The starting design was a 94-residue minibinder that sat with its second helix across the target, an XRE family transcriptional regulator from Geobacteraceae.

Target sequence: MKEVREEEIEEAAVIDSGGNVFADLGLPDAEELLAKSAIAVKINQILDKRHLSQTEAAALLGITQPKVSMIQHGKLRGFSLEKLCNLLTLLGHDVDIAIRETKKGGVGHMRVVNA

Starting binder sequence: MKEKILKLRFKFENNRFVPLNDSGLSATEVAKILKSEGKKVLGVKVSLYPDRTIEIAIKYVELEEGEEPDEEGIEKVEEAMEQGIFYALKYFSQ

Computed backbone of the complex, before any changes:
């Protein structure tokens, strides 16, 4: 029988069921803003690692240079979650959508979980 | 006409913003209060500090007689906060 060896990675404990920093400061649409921000931060990290200029990023992402600037500065109200996810796929990242029944009953919640 | 500045400070702890003052008011609540008191928001500045503090400074003035109430002040605060929170998530969560 072949034993599978796990890599030595510090396994993250289950952390933080999370407040919402946008809600903490009284912003409306806080769940959507938090989700968009998480995706946009990831996009920016990828662009930085690749050393892409705004012009190069615009060409790669198929958007205008001002739109790249908006993403880099957190001006996200003009972007849908769908659009931001599409930008991630253009950057070679998969986006998985997981749906589950909320345990509390009532209205469910939306969040982005980084892998 | 004399400009005044109101500063609100919050500490980033455990993925939350915790108020550093007893009022506990959010920046948006302050903007609504300023509007209700006949104040006009001139600008908003958001500062991030290495100790994980975010400071929101709201500059405002009294409305002059005959001047319309400030309809854009809340929006200015909200836009500044969205950008400031985005940078805090980027800077403080690494």
């Amino acid at each position: 029988m072949k034993e599978v060896r796990e890599e030595e990675i510090e396994e993250a404990a289950v952390i933080d069921s999370g407040g919402n920093v946008f809600a903490d400061l009284g912003l409306p649409d806080a769940e959507e803003l938090l989700a968009k921000s998480a995706i946009a931060v990831k996009i920016n990290q990828i662009l930085d690692k690749r050393h892409l200029s705004q012009t190069e990023a615009a060409a790669l992402l198929g958007i205008t240079q001002p739109k790249v600037s908006m993403i880099q500065h957190g001006k996200l109200r003009g972007f849908s979650l769908e659009k931001l996810c599409n930008l991630l796929t253009l950057l070679g990242h998969d986006v998985d959508i997981a749906i589950r029944e909320t345990k509390k009953g009532g209205v469910g919640h939306m969040r982005v979980v980084n892998a | 006409m004399k400009e005044k500045i109101l500063k609100l400070r919050f500490k980033f702890e455990n993925n939350r913003f915790v108020p550093l003052n007893d009022s506990g008011l959010s920046a948006t609540e302050v903007a609504k209060i300023l509007k209700s008191e006949g104040k006009k928001v001139l600008g908003v500045k958001v500062s991030l500090y290495p100790d994980r503090t975010i400071e929101i400074a709201i500059k405002y003035v009294e409305l002059e007689e005959g001047e319309e109430p400030d309809e854009e002040g809340i929006e200015k605060v909200e836009e500044a906060m969205e950008q400031g929170i985005f940078y805090a998530l980027k800077y403080f969560s690494q």

Along that helix, binder Met81, Ile85 and Leu89 covered a hydrophobic patch formed by target Val21, Phe22, Leu25 and Leu27, helped by Phe10, Phe12 and Phe17 from the binder's strands. Binder Phe86 lay among target Ser37, Ala40, Val41, His73 and Gly74, and binder Glu82 made a salt bridge with target Arg77. All structures and effects on binding described here were computed, not measured.

The first variant was E29K + I56F, in the binder's first helix and fourth strand, where neither original residue had a steady target contact. Predicted affinity stood far above that of the starting design. The binder shifted, with Lys29 forming a salt bridge to target Glu10 and Phe56 resting on target Leu25, while binder Ile5 paired its backbone with target Glu8. The larger ring plausibly reached a surface that isoleucine could not, though this comparison did not separate the edits. Both were carried forward in the reference, the best design so far, on which each new variant was built.

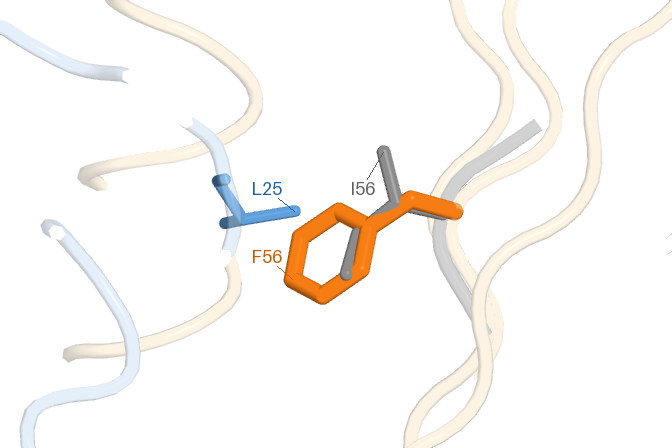
I56F beside target Leu25, with the old binder laid onto the new pose, the old side chain in gray, the new one in orange and the target in blue. Throughout, dashed lines are the polar contacts of just the one model drawn; the text follows the consensus of the predictions, so the two can differ.

F10I changed a first-strand residue that touched target Val14, Val21, Asp24 and Leu25. As modeled, it appeared to impair binding greatly. Ile10 reached only target Val21, the pose moved, and binder Ile5 lost its backbone pairing. A shorter, branched side chain probably could not span the patch as the ring had.

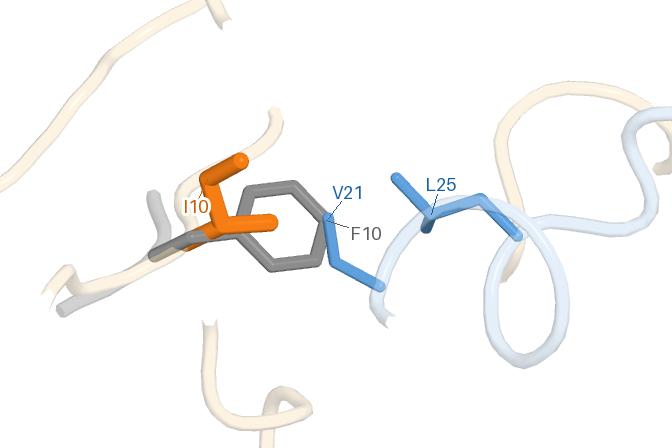
F10I near target Val21 and Leu25, with the old binder laid onto the new pose.

K29T replaced the lysine that paired with target Glu10. Predicted binding was essentially unaffected, and the reference kept Lys29. Thr29 made no lasting contact, so the salt bridge seemed dispensable, which pointed to Phe56 as the likelier source of the earlier gain.

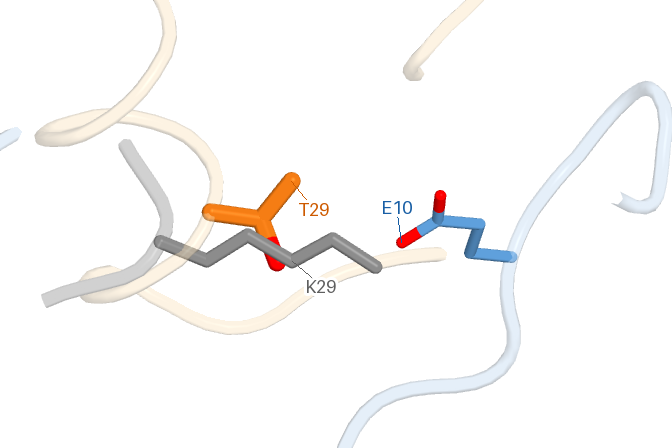
K29T beside target Glu10.

D22L altered a loop aspartate that lay close to the like charge of target Glu11. Computed affinity rose above that of the reference, and the edit was carried forward. Leu22 settled against target Ile15, although binder Ile5 lost contacts with target Glu8 and Ile9. Exchanging a charge repulsion for a hydrophobic contact was a likely explanation.

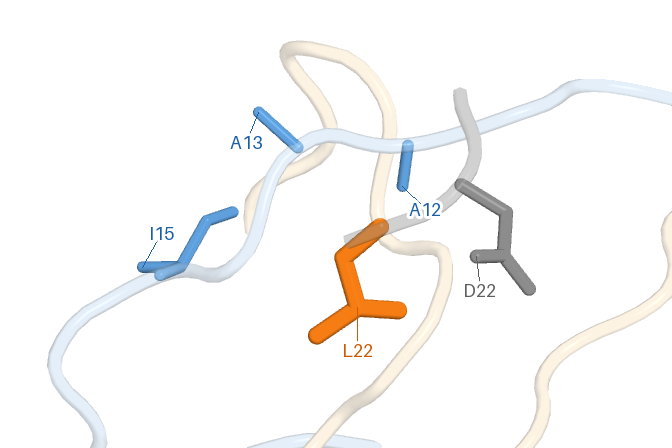
D22L near target Ala12, Ala13 and Ile15, with the old binder laid onto the new pose.

M81E changed the second-helix methionine that lay on target Leu25 and Leu27. In the model, this appeared to weaken binding. Glu81 kept only the contact with target Leu25, and in the shifted pose binder Phe10 left target Val21 and Asp24. A carboxylate was probably costly to place against these leucines.

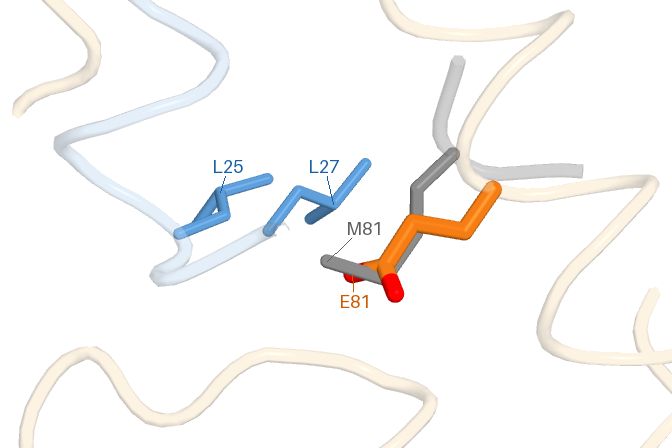
M81E beside target Leu25 and Leu27.

A31L + M81W combined an edit at a first-helix alanine that had no steady contact with another at the methionine covering target Leu25 and Leu27. Predicted binding suffered. Trp81 still touched both leucines and Leu31 grazed the same stretch, but the binder moved and its Phe56 came off target Leu25. Added bulk may have crowded the patch, though neither edit could be blamed alone.

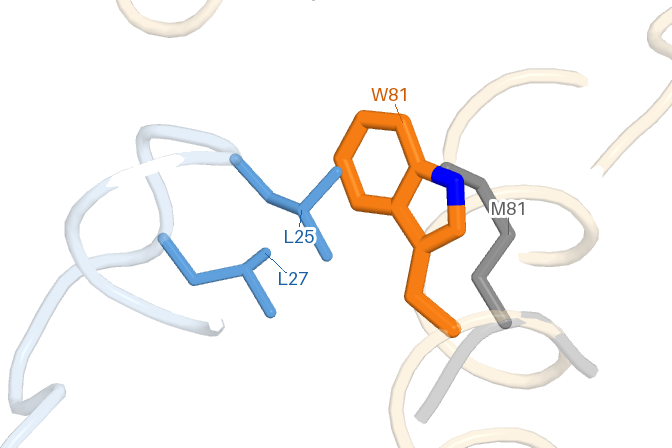
M81W beside target Leu25 and Leu27, with the old binder laid onto the new pose.

I5K changed a first-strand residue that only brushed target Glu7. Expected affinity stood level with that of the reference, and the edit was not kept. Lys5 lay loosely beside target Glu6, Glu7 and Glu8 without forming a salt bridge. Opposite charges that stay exposed to water often contribute little, which may have been the case here.

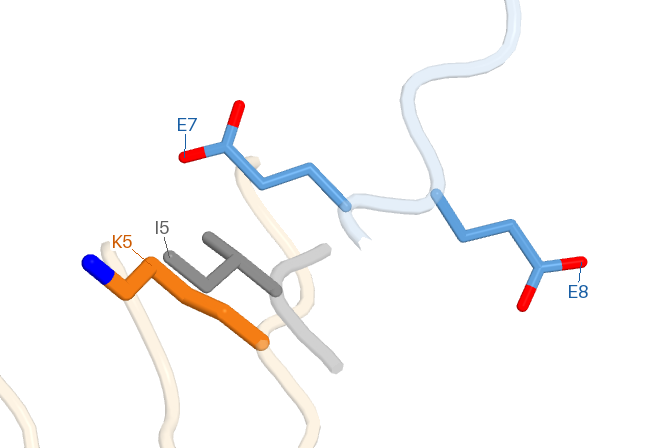
I5K near target Glu7 and Glu8.

S23E replaced a loop serine in light contact with target Glu10 and Ala13. It appeared to leave modeled binding unaffected, so the reference stayed as it was. The pose shifted and Glu23 found no steady partner, perhaps keeping its charge clear of the target's acidic stretch.

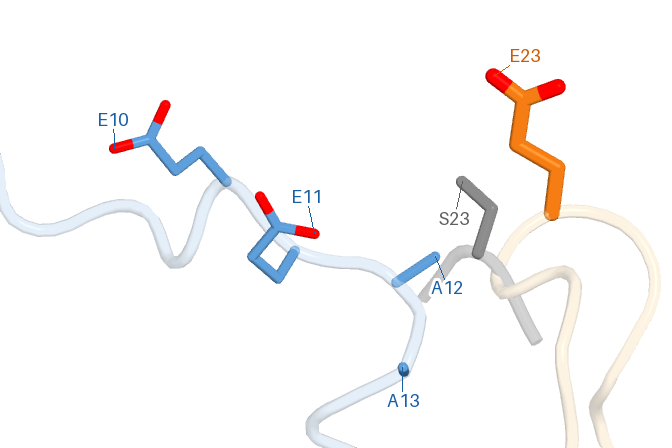
S23E near target Glu10, Glu11, Ala12 and Ala13.

I5Y returned to the isoleucine that grazed target Glu7. With this edit, predicted binding declined. Tyr5 held no steady contact, and the binder shifted so that its Phe10 lost target Val21 and Asp24. Since lysine had been tolerated, the bulky ring may have been the difficulty, but the local contacts did not show why.

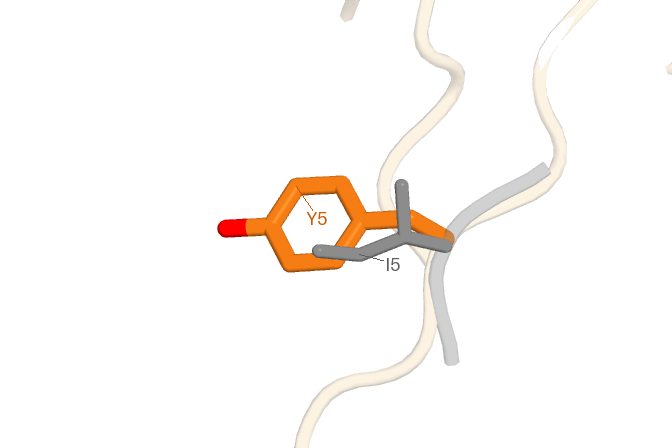
I5Y with the old binder laid onto the new pose and no target residue close enough to draw.

L6K + S23L changed a first-strand leucine resting on target Glu10 and the serine that skimmed target Glu10 and Ala13. Predicted affinity fell far below that of the reference. Neither new residue engaged the target steadily, and binder Phe10 again lost part of its hold as the pose moved. The tolerance of glutamate at position 23 cast some suspicion on L6K, but that edit was not tested alone.

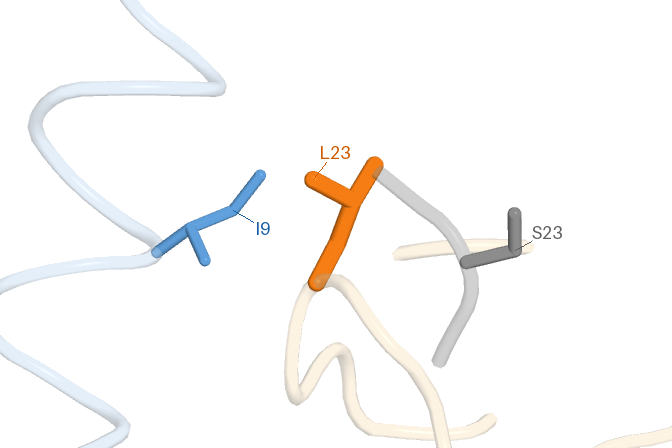
S23L near target Ile9, with the old binder laid onto the new pose.

A27T altered a first-helix alanine at the fringe of target Ala23 and Asp24. The model suggested little effect on binding, and the edit was set aside. Thr27 only brushed target Asp24, consistent with a rim position where a small change buried little extra surface.

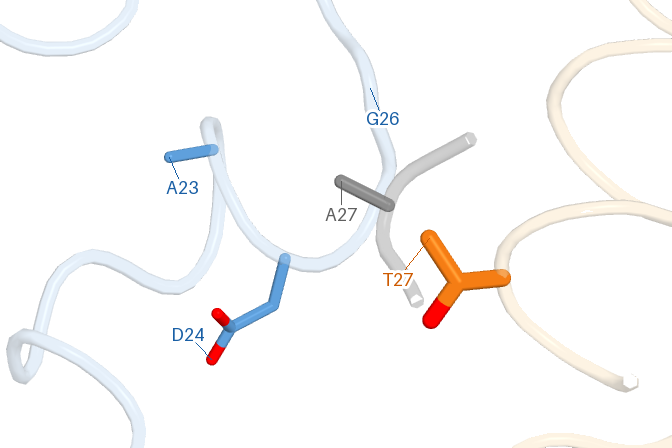
A27T near target Ala23, Asp24 and Gly26.

F56M replaced the fourth-strand ring lying on target Leu25. Computed binding suffered heavily. Met56 scarcely reached that leucine, and binder Val30 also lost it as the pose shifted. Together with the original isoleucine's lack of contact, this suggested that the position needed a broad, rigid ring as well as hydrophobicity.

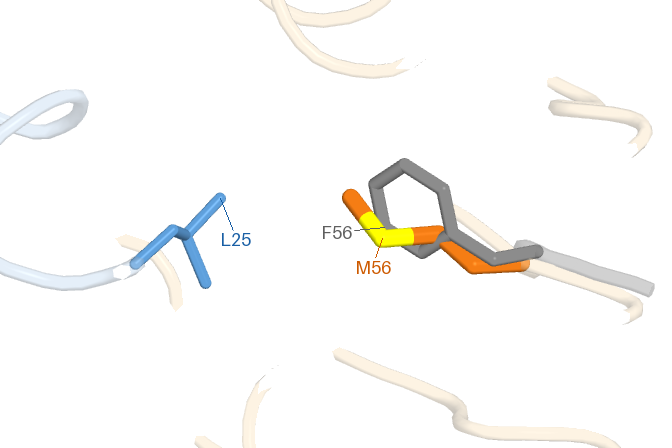
F56M beside target Leu25, with the old binder laid onto the new pose.

I85F changed the second-helix residue seated on target Val21 and Phe22. Expected affinity stood far below that of the reference. The binder could not be placed reliably, so no new contacts could be read. A ring may have been too large for this central position.

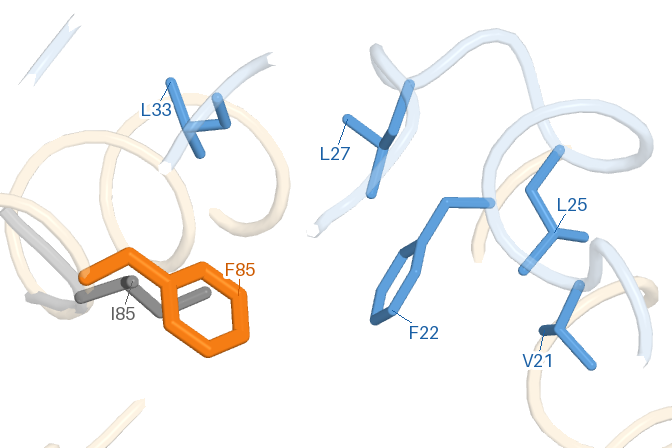
I85F with target Val21, Phe22, Leu25, Leu27 and Leu33.

F56M + F86L replaced the ring on target Leu25 and the second-helix ring among target Ala40, Val41, Gln72, His73 and Gly74. As modeled, the pair appeared to impair binding severely. No dependable arrangement of the complex emerged. Because F56M had been very damaging alone, the separate cost of F86L remained uncertain.

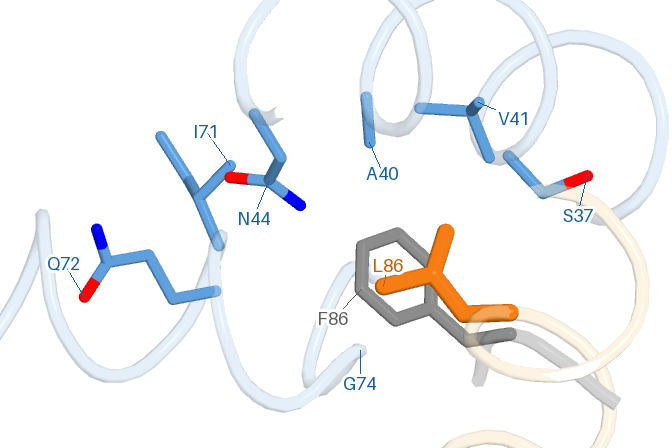
F86L with target Ser37, Ala40, Val41, Asn44, Ile71, Gln72 and Gly74.

F10Q put an amide in place of the ring covering target Val21, Asp24 and Leu25. Predicted binding dropped sharply. In a shifted pose, Gln10 made only glancing contact with target Leu25. Both an aliphatic and a polar replacement had now fared poorly, suggesting that the wide aromatic face mattered.

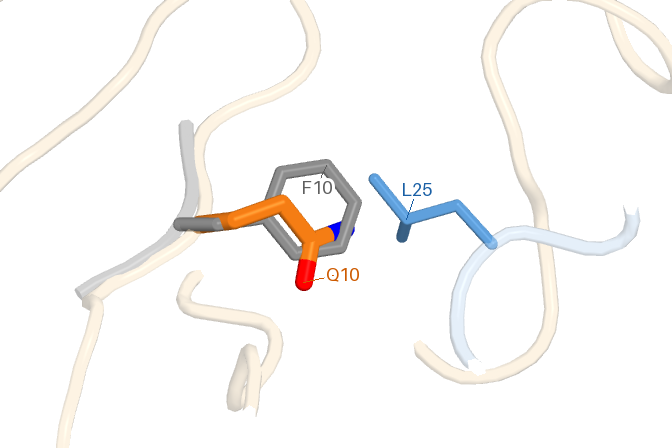
F10Q beside target Leu25, with the old binder laid onto the new pose.

Q83K changed a second-helix glutamine that hydrogen-bonded to the backbone of target His73 and leaned on target Lys75. Computed affinity remained about level with that of the reference, which kept Gln83. Lys83 merely grazed target His73, while binder Phe86 picked up target Ser37. The hydrogen bond was apparently worth little, or its loss was offset.

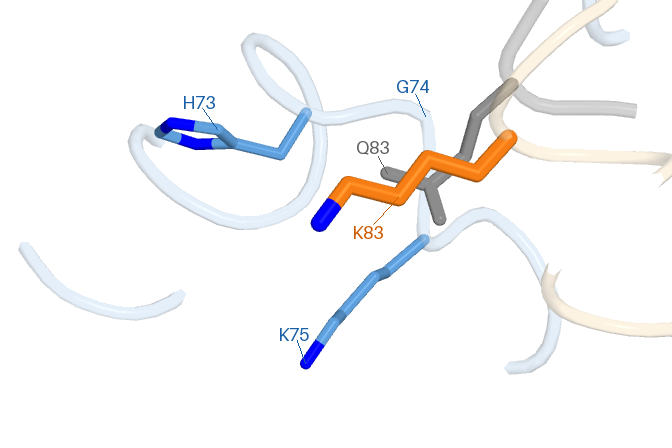
Q83K near target His73, Gly74 and Lys75.

E78K reversed the charge of a second-helix residue resting on target Leu27. In the model it appeared to enhance binding, and it joined the reference. Lys78 touched the same leucine, so local contacts did not explain the gain. Farther away, binder Glu3 formed a salt bridge with target Lys2, although binder Lys2 approached the like charge of target Arg5 and binder Met81 lost target Leu27. A better overall charge match with the target's acidic N-terminal region was one possible reason.

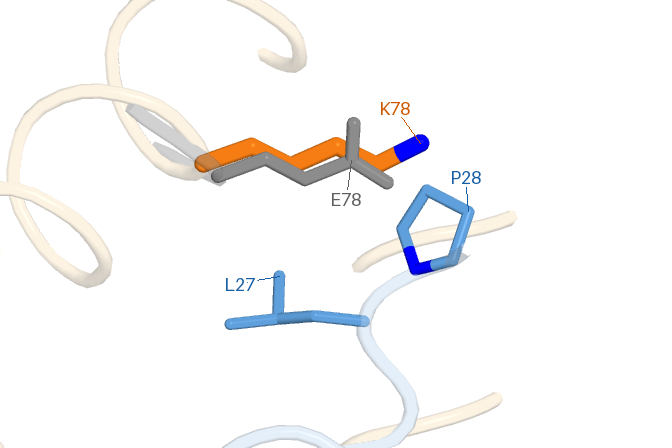
E78K beside target Leu27 and Pro28.

L22Y + K78I changed the loop leucine, which by then touched target Ile15 and Asp24 and shared a backbone hydrogen bond with the former, and the lysine on target Leu27. Predicted binding suffered greatly. Ile78 kept its leucine contact, but Tyr22 lost target Ile15 and only skimmed target Asp24, and contacts between the two N-termini fell away. A poor fit of tyrosine in the loop, the loss of the positive charge, or both could have been responsible.

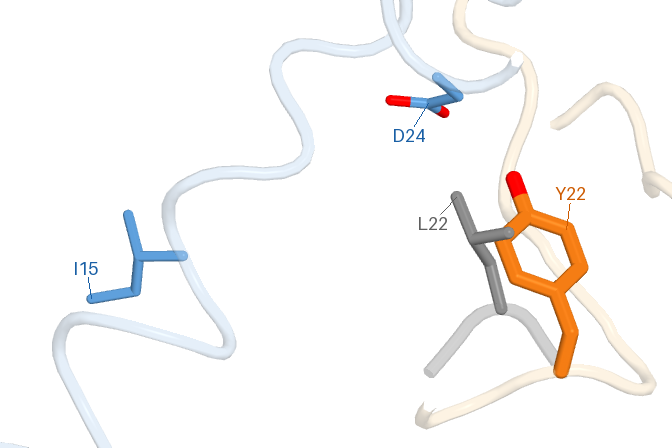
L22Y near target Ile15 and Asp24.

The best design overall was D22L + E29K + I56F + E78K, with a confidently modeled interface and predicted binding far better than that of the start.

Final binder sequence: MKEKILKLRFKFENNRFVPLNLSGLSATKVAKILKSEGKKVLGVKVSLYPDRTIEFAIKYVELEEGEEPDEEGIEKVKEAMEQGIFYALKYFSQ

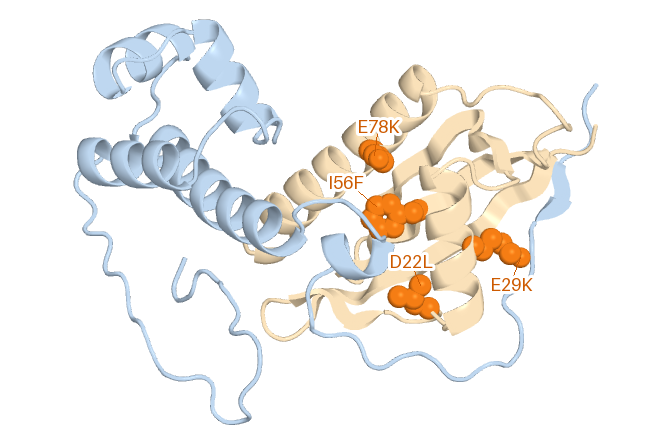
The whole final complex, with the target in pale blue, the binder in pale orange and the side chains that differ from the start as orange spheres.

The predictions favored, above all, a closely fitted hydrophobic cover for target Val21, Phe22 and Leu25. On the binder this meant phenylalanine at positions 10 and 56, the compact isoleucine at 85 and the flexible, uncharged methionine at 81. Beside that core, binder Phe86 filled the site around target Ala40, Val41 and His73, and binder Glu82 paired with target Arg77, though neither was tested alone. Leucine was preferred to aspartate at binder position 22, against target Ile15, and lysine to glutamate at 78. The binder's first strand also paired with the target's N-terminal backbone in the final model, but such pairing came and went across variants.

Binder positions 23, 27, 29 and 83 each accepted a polar replacement with no clear predicted gain or loss. The predictions argued against giving up the ring at 10 or 56, placing an acid at 81, and introducing an aromatic side chain at 5 or 85. Extra bulk at 22, 31 and 81 also looked unfavorable, although that evidence came only from combined edits.